Client: The target is a MaoC like domain protein, with this sequence: MTSPGLHVANPDGFWLDDLAVGMRFHSPVVLLREEDIIAFAEQFDPQTFHLSVTAARDSFFAGLAASGWHTAALSMKLLAQALPLATGIIGKGVEIEWPSPTRPNDELGVVARIDTITPSKSRPGRGSITVGYQTLNQNGDIRQRARITLIGWRRDVGAQAAAPGAESGEKAIKRGESR

The starting design is a 71-residue minibinder: MKYYFYSPYSVVIELNGVQNVFPLFDEEGDVKLTKAEILKALKAAGEEATEEEAEAILEAVKKAKKKKKKA

A model of the two together, with the target as the first chain:
């Protein structure tokens, strides 16, 4: 192995140079069942209002609700399906809000929007992408509002980035010219 | 409204100057998109499309899948 290359997780996916600010990406819809809510909570967020319909009825949520982390996990799956980046989804950070509780029998879908694309000055062919995404049920109720910062690469960057002293691309940037 | 296929698995629909990417869902060639689903998804994203536009998109998806199977 003479030099590292990028792993192409999605050969037909989107490279950095295929994206534009304002593009929207739509996911499939998934049905969330009560038993799924309970199973996730048992494993990852064992609160009575995520585990027991009876206990949840008398809780702040006024009925069984999925853990916010369950909603986040489903939203990530849906985002990956909506936005198949060629190198996969590699996150640097995420901000999450839960405007309303996720309920049994919600039919959840994600709509994502490219908010910013920021090329790296020090890493040729790489950039940061901020993506705002919302998870909505069948009635338009927003269950999650989130923003994630992702790493993306331009097409063919793996071979070029692995080359010793990547040549003129970075020098052109230093002279103030855009490529 | 304009549209084009980004890949066998994604169609790009431009409506009111905004690009919307939809997955074609099924690698086995079954059409999963309906006119109602296209209209619902675009409305959820803040776009209004006519039934005629949604039908045109659906027909384009079906035609693209037909060519793929023959190739």
């Amino acid at each position: 192995m003479t030099s590292p290359g990028l792993h192409v997780a999605n050969p037909d996916g989107f490279w950095l140079d295929d994206l534009a600010v304002g593009m929207r990406f739509h996911s499939p819809v998934v049905l969330l069942r009560e038993e799924d809510i309970i199973a996730f909570a048992e494993q990852f967020d064992p609160q009575t209002f995520h585990l027991s319909v009876t206990a949840a009825r008398d809780s702040f949520f006024a009925g069984l609700a999925a853990s916010g982390w369950h909603t986040a996990a489903l939203s990530m799956k849906l985002l990956a399906q909506a936005l198949p980046l060629a190198t996969g989804i590699i996150g640097k950070g995420v901000e999450i809000e839960w405007p309303s509780p996720t309920r049994p029998n919600d039919e959840l879908g994600v709509v994502a929007r490219i908010d910013t694309i920021t090329p790296s000055k020090s890493r040729p062919g790489r950039g940061s992408i901020t993506v705002g995404y919302q998870t909505l049920n069948q009635n338009g109720d927003i269950r999650q509002r989130a923003r994630i910062t992702l790493i993306g690469w331009r097409r063919d960057v793996g071979a070029q980035a692995a080359a010793p002293g990547a040549e003129s691309g970075e020098k052109a940037i230093k002279r103030g010219e855009s490529r | 409204m304009k549209y084009y296929f980004y890949s066998p698995y994604s169609v790009v629909i431009e409506l009111n100057g905004v690009q919307n990417v939809f997955p074609l869902f099924d690698e086995e060639g079954d059409v999963k998109l309906t006119k109602a689903e296209i209209l619902k998804a675009l409305k959820a994203a803040g776009e209004e499309a006519t039934e005629e536009e949604a039908e045109a998109i659906l027909e384009a998806v079906k035609k693209a899948k037909k060519k793929k199977k023959k190739a």

How does it sit on the target?

Consultant: Every structure and binding outcome here is a computed prediction, not a measurement. The binder's third strand pairs with a target strand, with backbone hydrogen bonds from binder Gln19 and Val21 to target Arg24 and His26. Binder Tyr6 lies against target Phe14 and hydrogen-bonds to target Gly13 and Asp18, while binder Glu47 forms a salt bridge with target Arg24. Residues are the binder's unless I say target, and each round builds on the best design so far, the parent sequence.

Client: Does the Val21 to His variant retain less affinity than the starting design?

Consultant: Yes, it is predicted to retain less. Valine rests against target Phe14 and Phe25, whereas the histidine variant finds no reliable placement. A polar ring probably suits this greasy patch poorly.

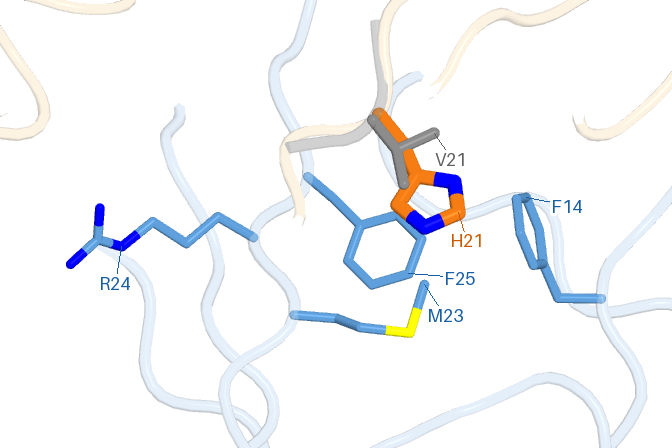
Val21 to His is overlaid on the earlier pose, with the old side chain gray, the new one orange, and target Phe14, Met23, Arg24 and Phe25 blue. These views use one predicted model apiece and draw its polar contacts as dashes; the text counts only contacts that most of the models share.

Client: Does binder Phe25 to Leu compromise binding?

Consultant: No, its predicted binding roughly matches the parent sequence, which stays. Neither side chain keeps steady contact with the target from this loop.

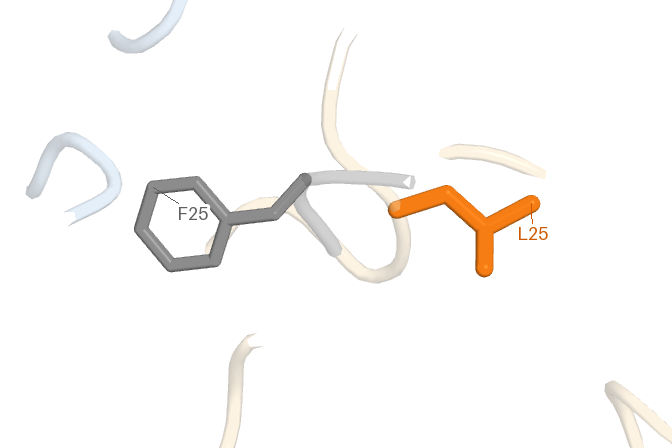
Binder Phe25 to Leu is overlaid in the new pose, with no target residue near enough to draw.

Client: Does a variant with Gln19 to Lys and Asp30 to Glu bind less well?

Consultant: No, it is predicted to bind better, and becomes the parent sequence. Lys19 keeps glutamine's contact with target Met23 and its backbone pairing, while loop position 30 has no steady partner either way. The binder shifts, bringing Pro23 against target His26 and Ser27, and Val31 against target Pro28, though Ala45 loses its hydrogen bond to target Arg24. The new fit may explain the gain, but neither substitution can take sole credit.

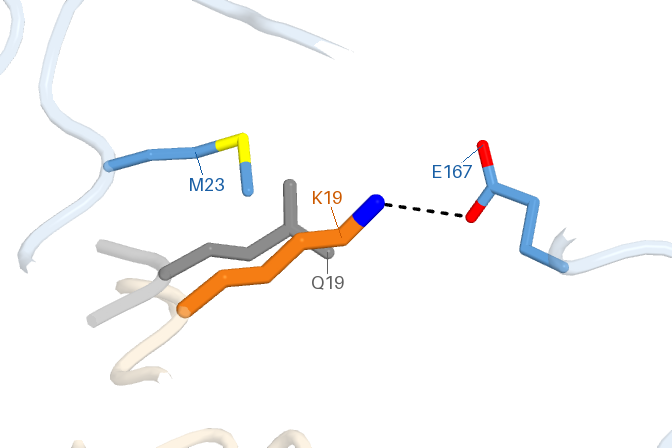
Gln19 to Lys is overlaid in the new pose beside target Met23 and Glu167.

Client: Would you expect Lys32 to Trp to help the binder engage?

Consultant: No, I expect it to hinder engagement severely. This loop lysine has no lasting target contact, yet with tryptophan the binder cannot be placed confidently. Lost lysine contacts therefore don't explain it.

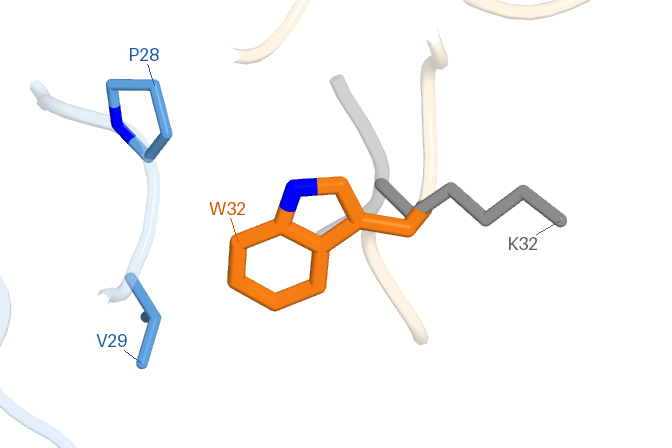
Lys32 to Trp appears with target Pro28 and Val29.

Client: Does the Tyr3 to Val variant retain less affinity?

Consultant: Yes, its modelled affinity is lower. The loop tyrosine grazes target Ile173, Arg175 and Gly176, while valine holds nothing steadily. Ala44 also loses a backbone hydrogen bond to target Gln134, although Ala45 regains its bond to target Arg24. The losses may outweigh that gain.

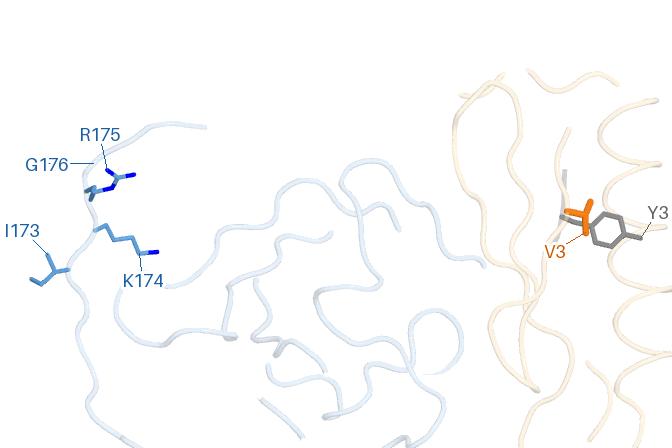
Tyr3 to Val appears with target Ile173 through Gly176.

Client: Does Lys2 to Met with Val21 to Trp compromise binding?

Consultant: Yes, greatly, in the prediction. Lys2 originally touches target Arg175 and Val21 sits in the paired strand, but the variant has no dependable pose. Tryptophan may be too bulky beside the target's phenylalanines, though its effect isn't isolated.

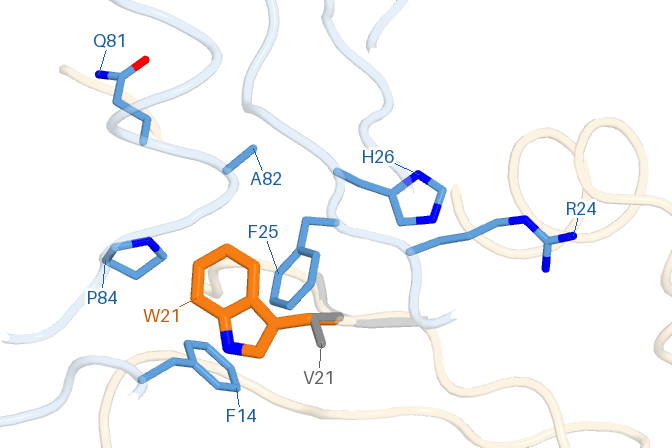
Val21 to Trp appears with target residues including Phe14, Phe25 and His26.

Client: Does a variant with Tyr4 to Glu and Tyr9 to Asp bind less well?

Consultant: No, computed binding improves, and both are carried forward. Tyr4 in the first strand only brushes target Glu170, as loop Tyr9 does target Asp12. Neither replacement makes a steady contact, so the contacts leave this gain unexplained.

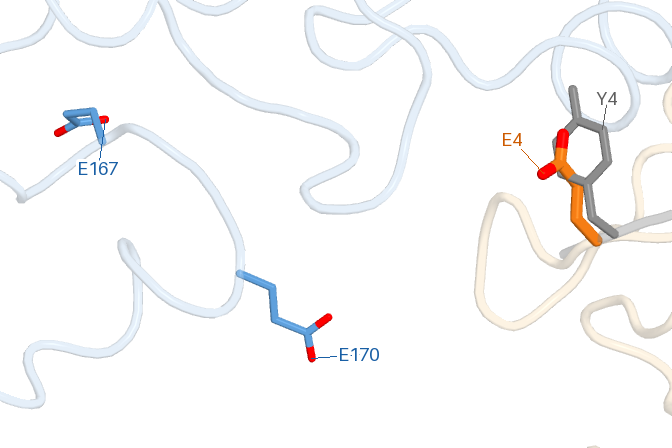
Tyr4 to Glu appears with target Glu167 and Glu170.

Client: Would you expect Ser10 to Ile with Lys32 to Trp to help?

Consultant: No, predicted binding is far worse. Ser10, in the second strand, lightly touches target Phe14 in the parent sequence, and the variant has no convincing placement. Trp32 was harmful alone, so this says little about isoleucine.

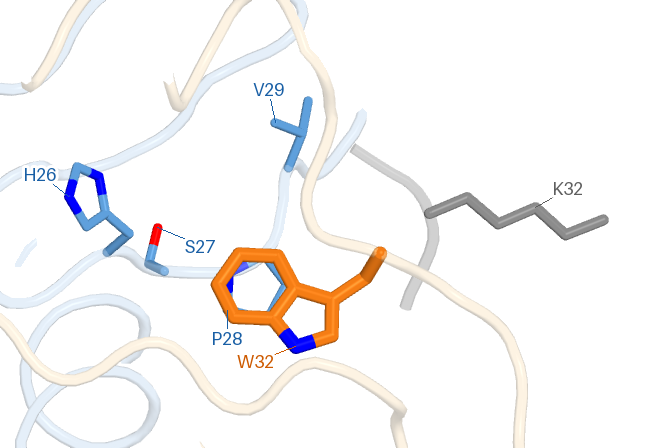
Lys32 to Trp is overlaid on the earlier pose beside target His26 through Val29.

Client: Does a variant with Val31 to Pro and Lys32 to Trp retain less affinity?

Consultant: Yes, far less, as modelled. Trp32 now reaches target Ser27 and Pro28, and Glu27 gains a salt bridge to target Lys77. However, position 31 leaves target Pro28, Asn20 releases target Arg24, and Glu37 leaves target Val29. The new contacts apparently cannot replace the old ones.

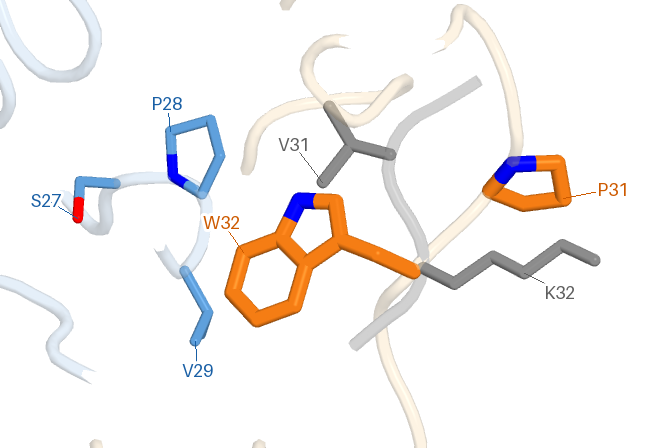
Val31 to Pro and Lys32 to Trp appear with target Ser27, Pro28 and Val29.

Client: Does Glu28 to Asn with Lys32 to Trp compromise binding?

Consultant: Yes, the predicted loss is large. Loop position 28 has no steady partner before or after. Trp32 again meets target Ser27 and Pro28, while the binder shifts and Asn20 loses target Arg24. Every Trp32 variant fares badly, suggesting that the large ring disturbs how the binder seats.

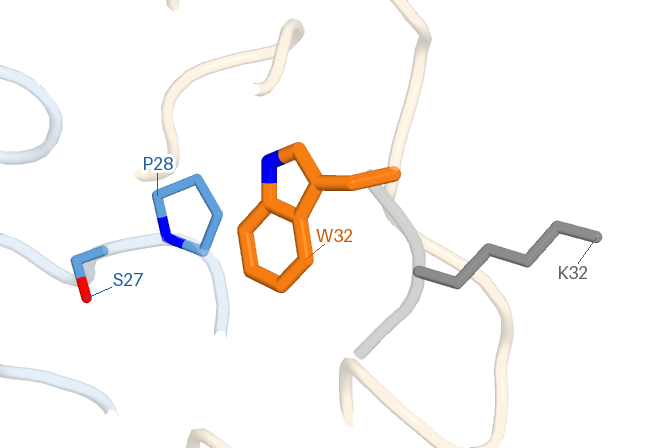
Lys32 to Trp appears with target Ser27 and Pro28.

Client: Does a variant with Phe22 to Gly and Glu47 to Gly bind less well?

Consultant: Yes, much less well by prediction, with no trustworthy pose. The glycines remove both the ring lying against target His26 and the salt bridge to target Arg24, and may loosen the third strand. This round cannot separate those effects.

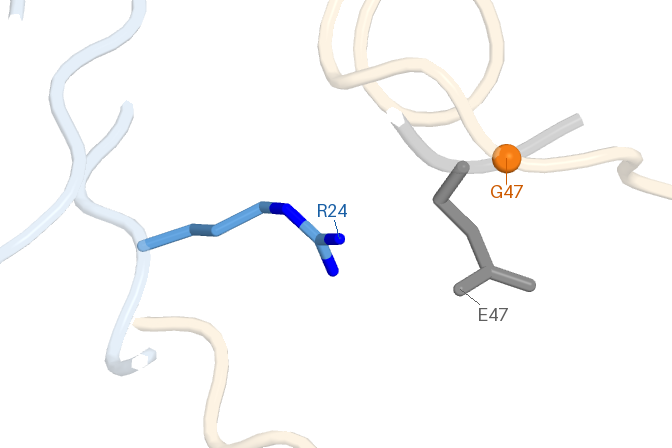
Glu47 to Gly appears with target Arg24.

Client: Would you expect Phe22 to Leu with Ala41 to Val to help?

Consultant: No, I expect a large setback. In the parent sequence, Phe22 meets target His26, and Ala41, in the first helix, meets target Val111. The variant's placement is uncertain. Losing the ring or crowding the helix could each contribute.

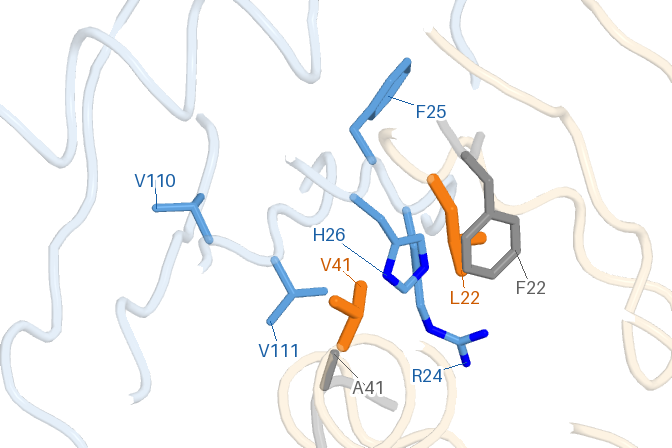
Phe22 to Leu and Ala41 to Val are overlaid on the earlier pose near target His26 and Val111.

Client: Does the Glu37 to Tyr variant retain less affinity?

Consultant: No, it is predicted to hold far more, and becomes the parent sequence. On the first helix, glutamate touches target Val29 but sits near the like charge of target Glu107. Tyrosine keeps that valine contact and adds target Gly109 and Leu136, probably relieving repulsion while covering nonpolar surface. In the binder's loop, Phe25 gains target Pro28 and Gln81, and Glu27 hydrogen-bonds to that glutamine. Some contacts go, including the hydrogen bond from Lys40 to the backbone of target Gln138.

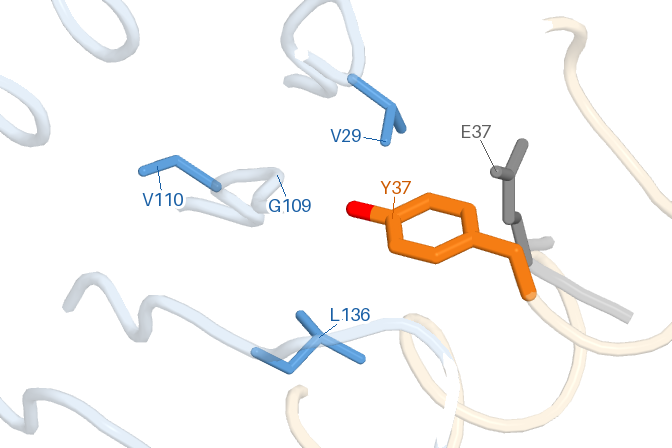
Glu37 to Tyr appears with target Val29, Gly109, Val110 and Leu136.

Client: Does Val31 to Pro with Lys40 to Ala compromise binding?

Consultant: Yes, computed binding weakens. Proline keeps a backbone hydrogen bond with target Val29 but gives up valine's close fit against target Val29, Val30 and Glu107. Helix residue Lys40 lies along target Gln138, Asn139 and Gly140, whereas alanine only skims target Leu136 and Gly140. Either loss could matter, despite some new contacts elsewhere.

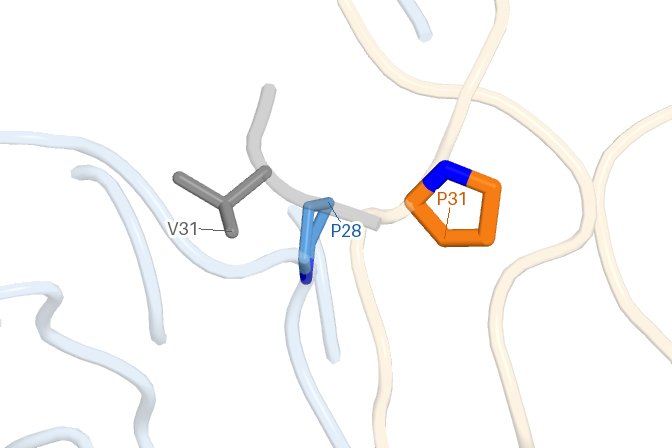
Val31 to Pro is overlaid in the new pose beside target Pro28.

Client: Does the Lys40 to Arg variant bind less well?

Consultant: Yes, far less well in the prediction. Arginine touches the same target loop and adds a hydrogen bond to the backbone of target Gln138. However, binder Phe25 loses target Pro28 and Gln81, and Glu27 loses its bond to that glutamine. Accommodating the larger charged group may cost the binder's loop its hold.

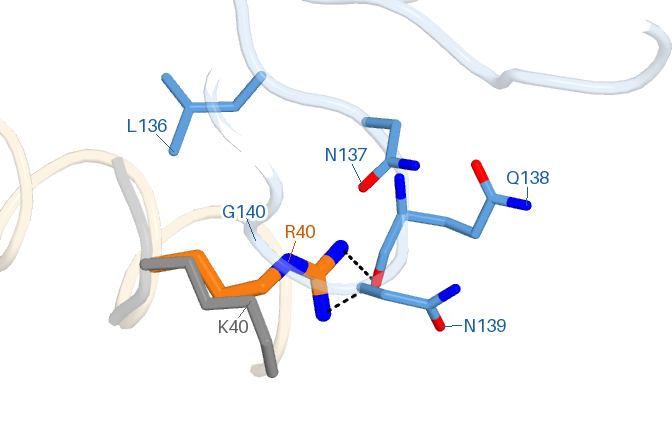
Lys40 to Arg appears with target Leu136 through Gly140.

Client: Would you expect Glu30 to Arg to help?

Consultant: No, it is predicted to hinder engagement greatly. Glu30 by now rests against target Pro28, and arginine loses that contact. The hydrogen bonds from Val31 to target Val29, Glu27 to target Gln81 and Asn20 to target Arg24 also disappear, suggesting that the loop settles differently.

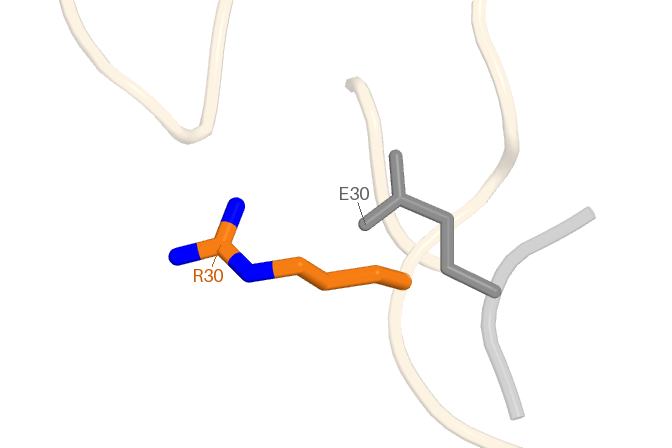
Glu30 to Arg is overlaid in the new pose, with no target residue near enough to draw.

Client: Does a variant with Phe22 to Leu and Glu30 to Asp retain less affinity?

Consultant: Yes, predicted affinity falls sharply. Leu22 still meets target His26, but Asp30 loses target Pro28. The binder shifts, breaking hydrogen bonds from Tyr6 to target Asp18 and from the loop to target Val29 and Gln81. Aspartate may be too short, but its share is unclear.

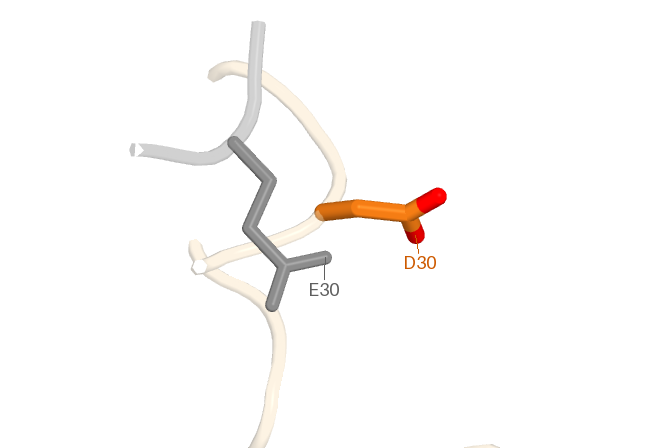
Glu30 to Asp is overlaid in the new pose, with no target residue in drawing range.

Client: Does Phe22 to Leu alone compromise binding?

Consultant: Yes, severely, as modelled. Leucine still touches target His26, yet Asn20 loses its hydrogen bond to target Arg24, and binder Phe25 leaves target Pro28 and Gln81. The flat ring may position the strand and loop in a way that neither leucine nor glycine can.

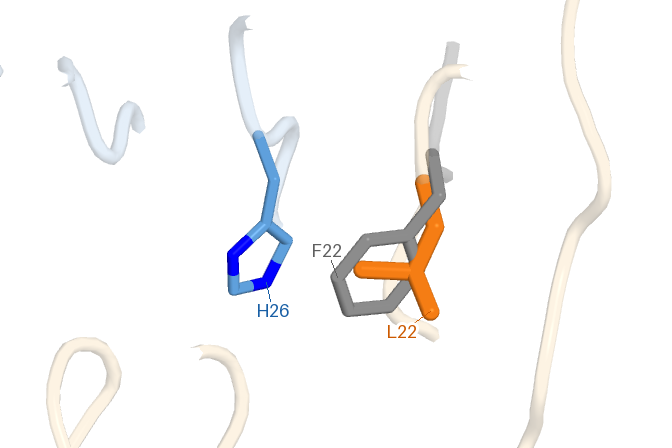
Phe22 to Leu appears with target His26.

Client: Which design comes out best overall?

Consultant: The one carrying Tyr4 to Glu, Tyr9 to Asp, Gln19 to Lys, Asp30 to Glu and Glu37 to Tyr. It has a confidently modelled interface and far better predicted binding than the start. Its sequence is: MKYEFYSPDSVVIELNGVKNVFPLFDEEGEVKLTKAYILKALKAAGEEATEEEAEAILEAVKKAKKKKKKA

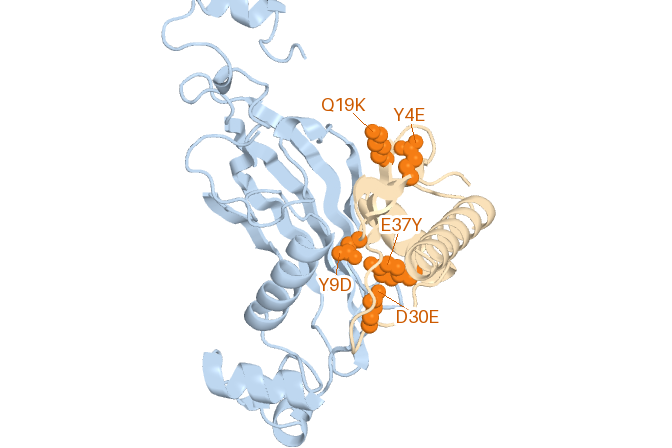
The final complex shows the target in pale blue and the binder in pale orange, with side chains that differ from the start as orange spheres.

Client: What does this target want from a binder?

Consultant: The predictions favor a strand paired with target Arg24 and His26, with compact, nonpolar Val21 against the target's phenylalanines and aromatic Phe22 against its histidine. Around that strand, Tyr6 and Asn20 supply hydrogen bonds, and acidic Glu47 meets target Arg24. On the helix, they favor tyrosine at 37 over target Val29 and Leu136, lysine at 40 and, less certainly, small alanine at 41. In the loop, they favor keeping Glu30 and Val31 against target Pro28 and Val29.

They disfavor rings at 21, leucine at 22, tryptophan at 32, valine in place of Tyr3, arginine at 30 or 40, and a negative charge at 37 beside target Glu107. Even a conservative substitution that keeps its own contacts can lower predicted binding when others are lost elsewhere.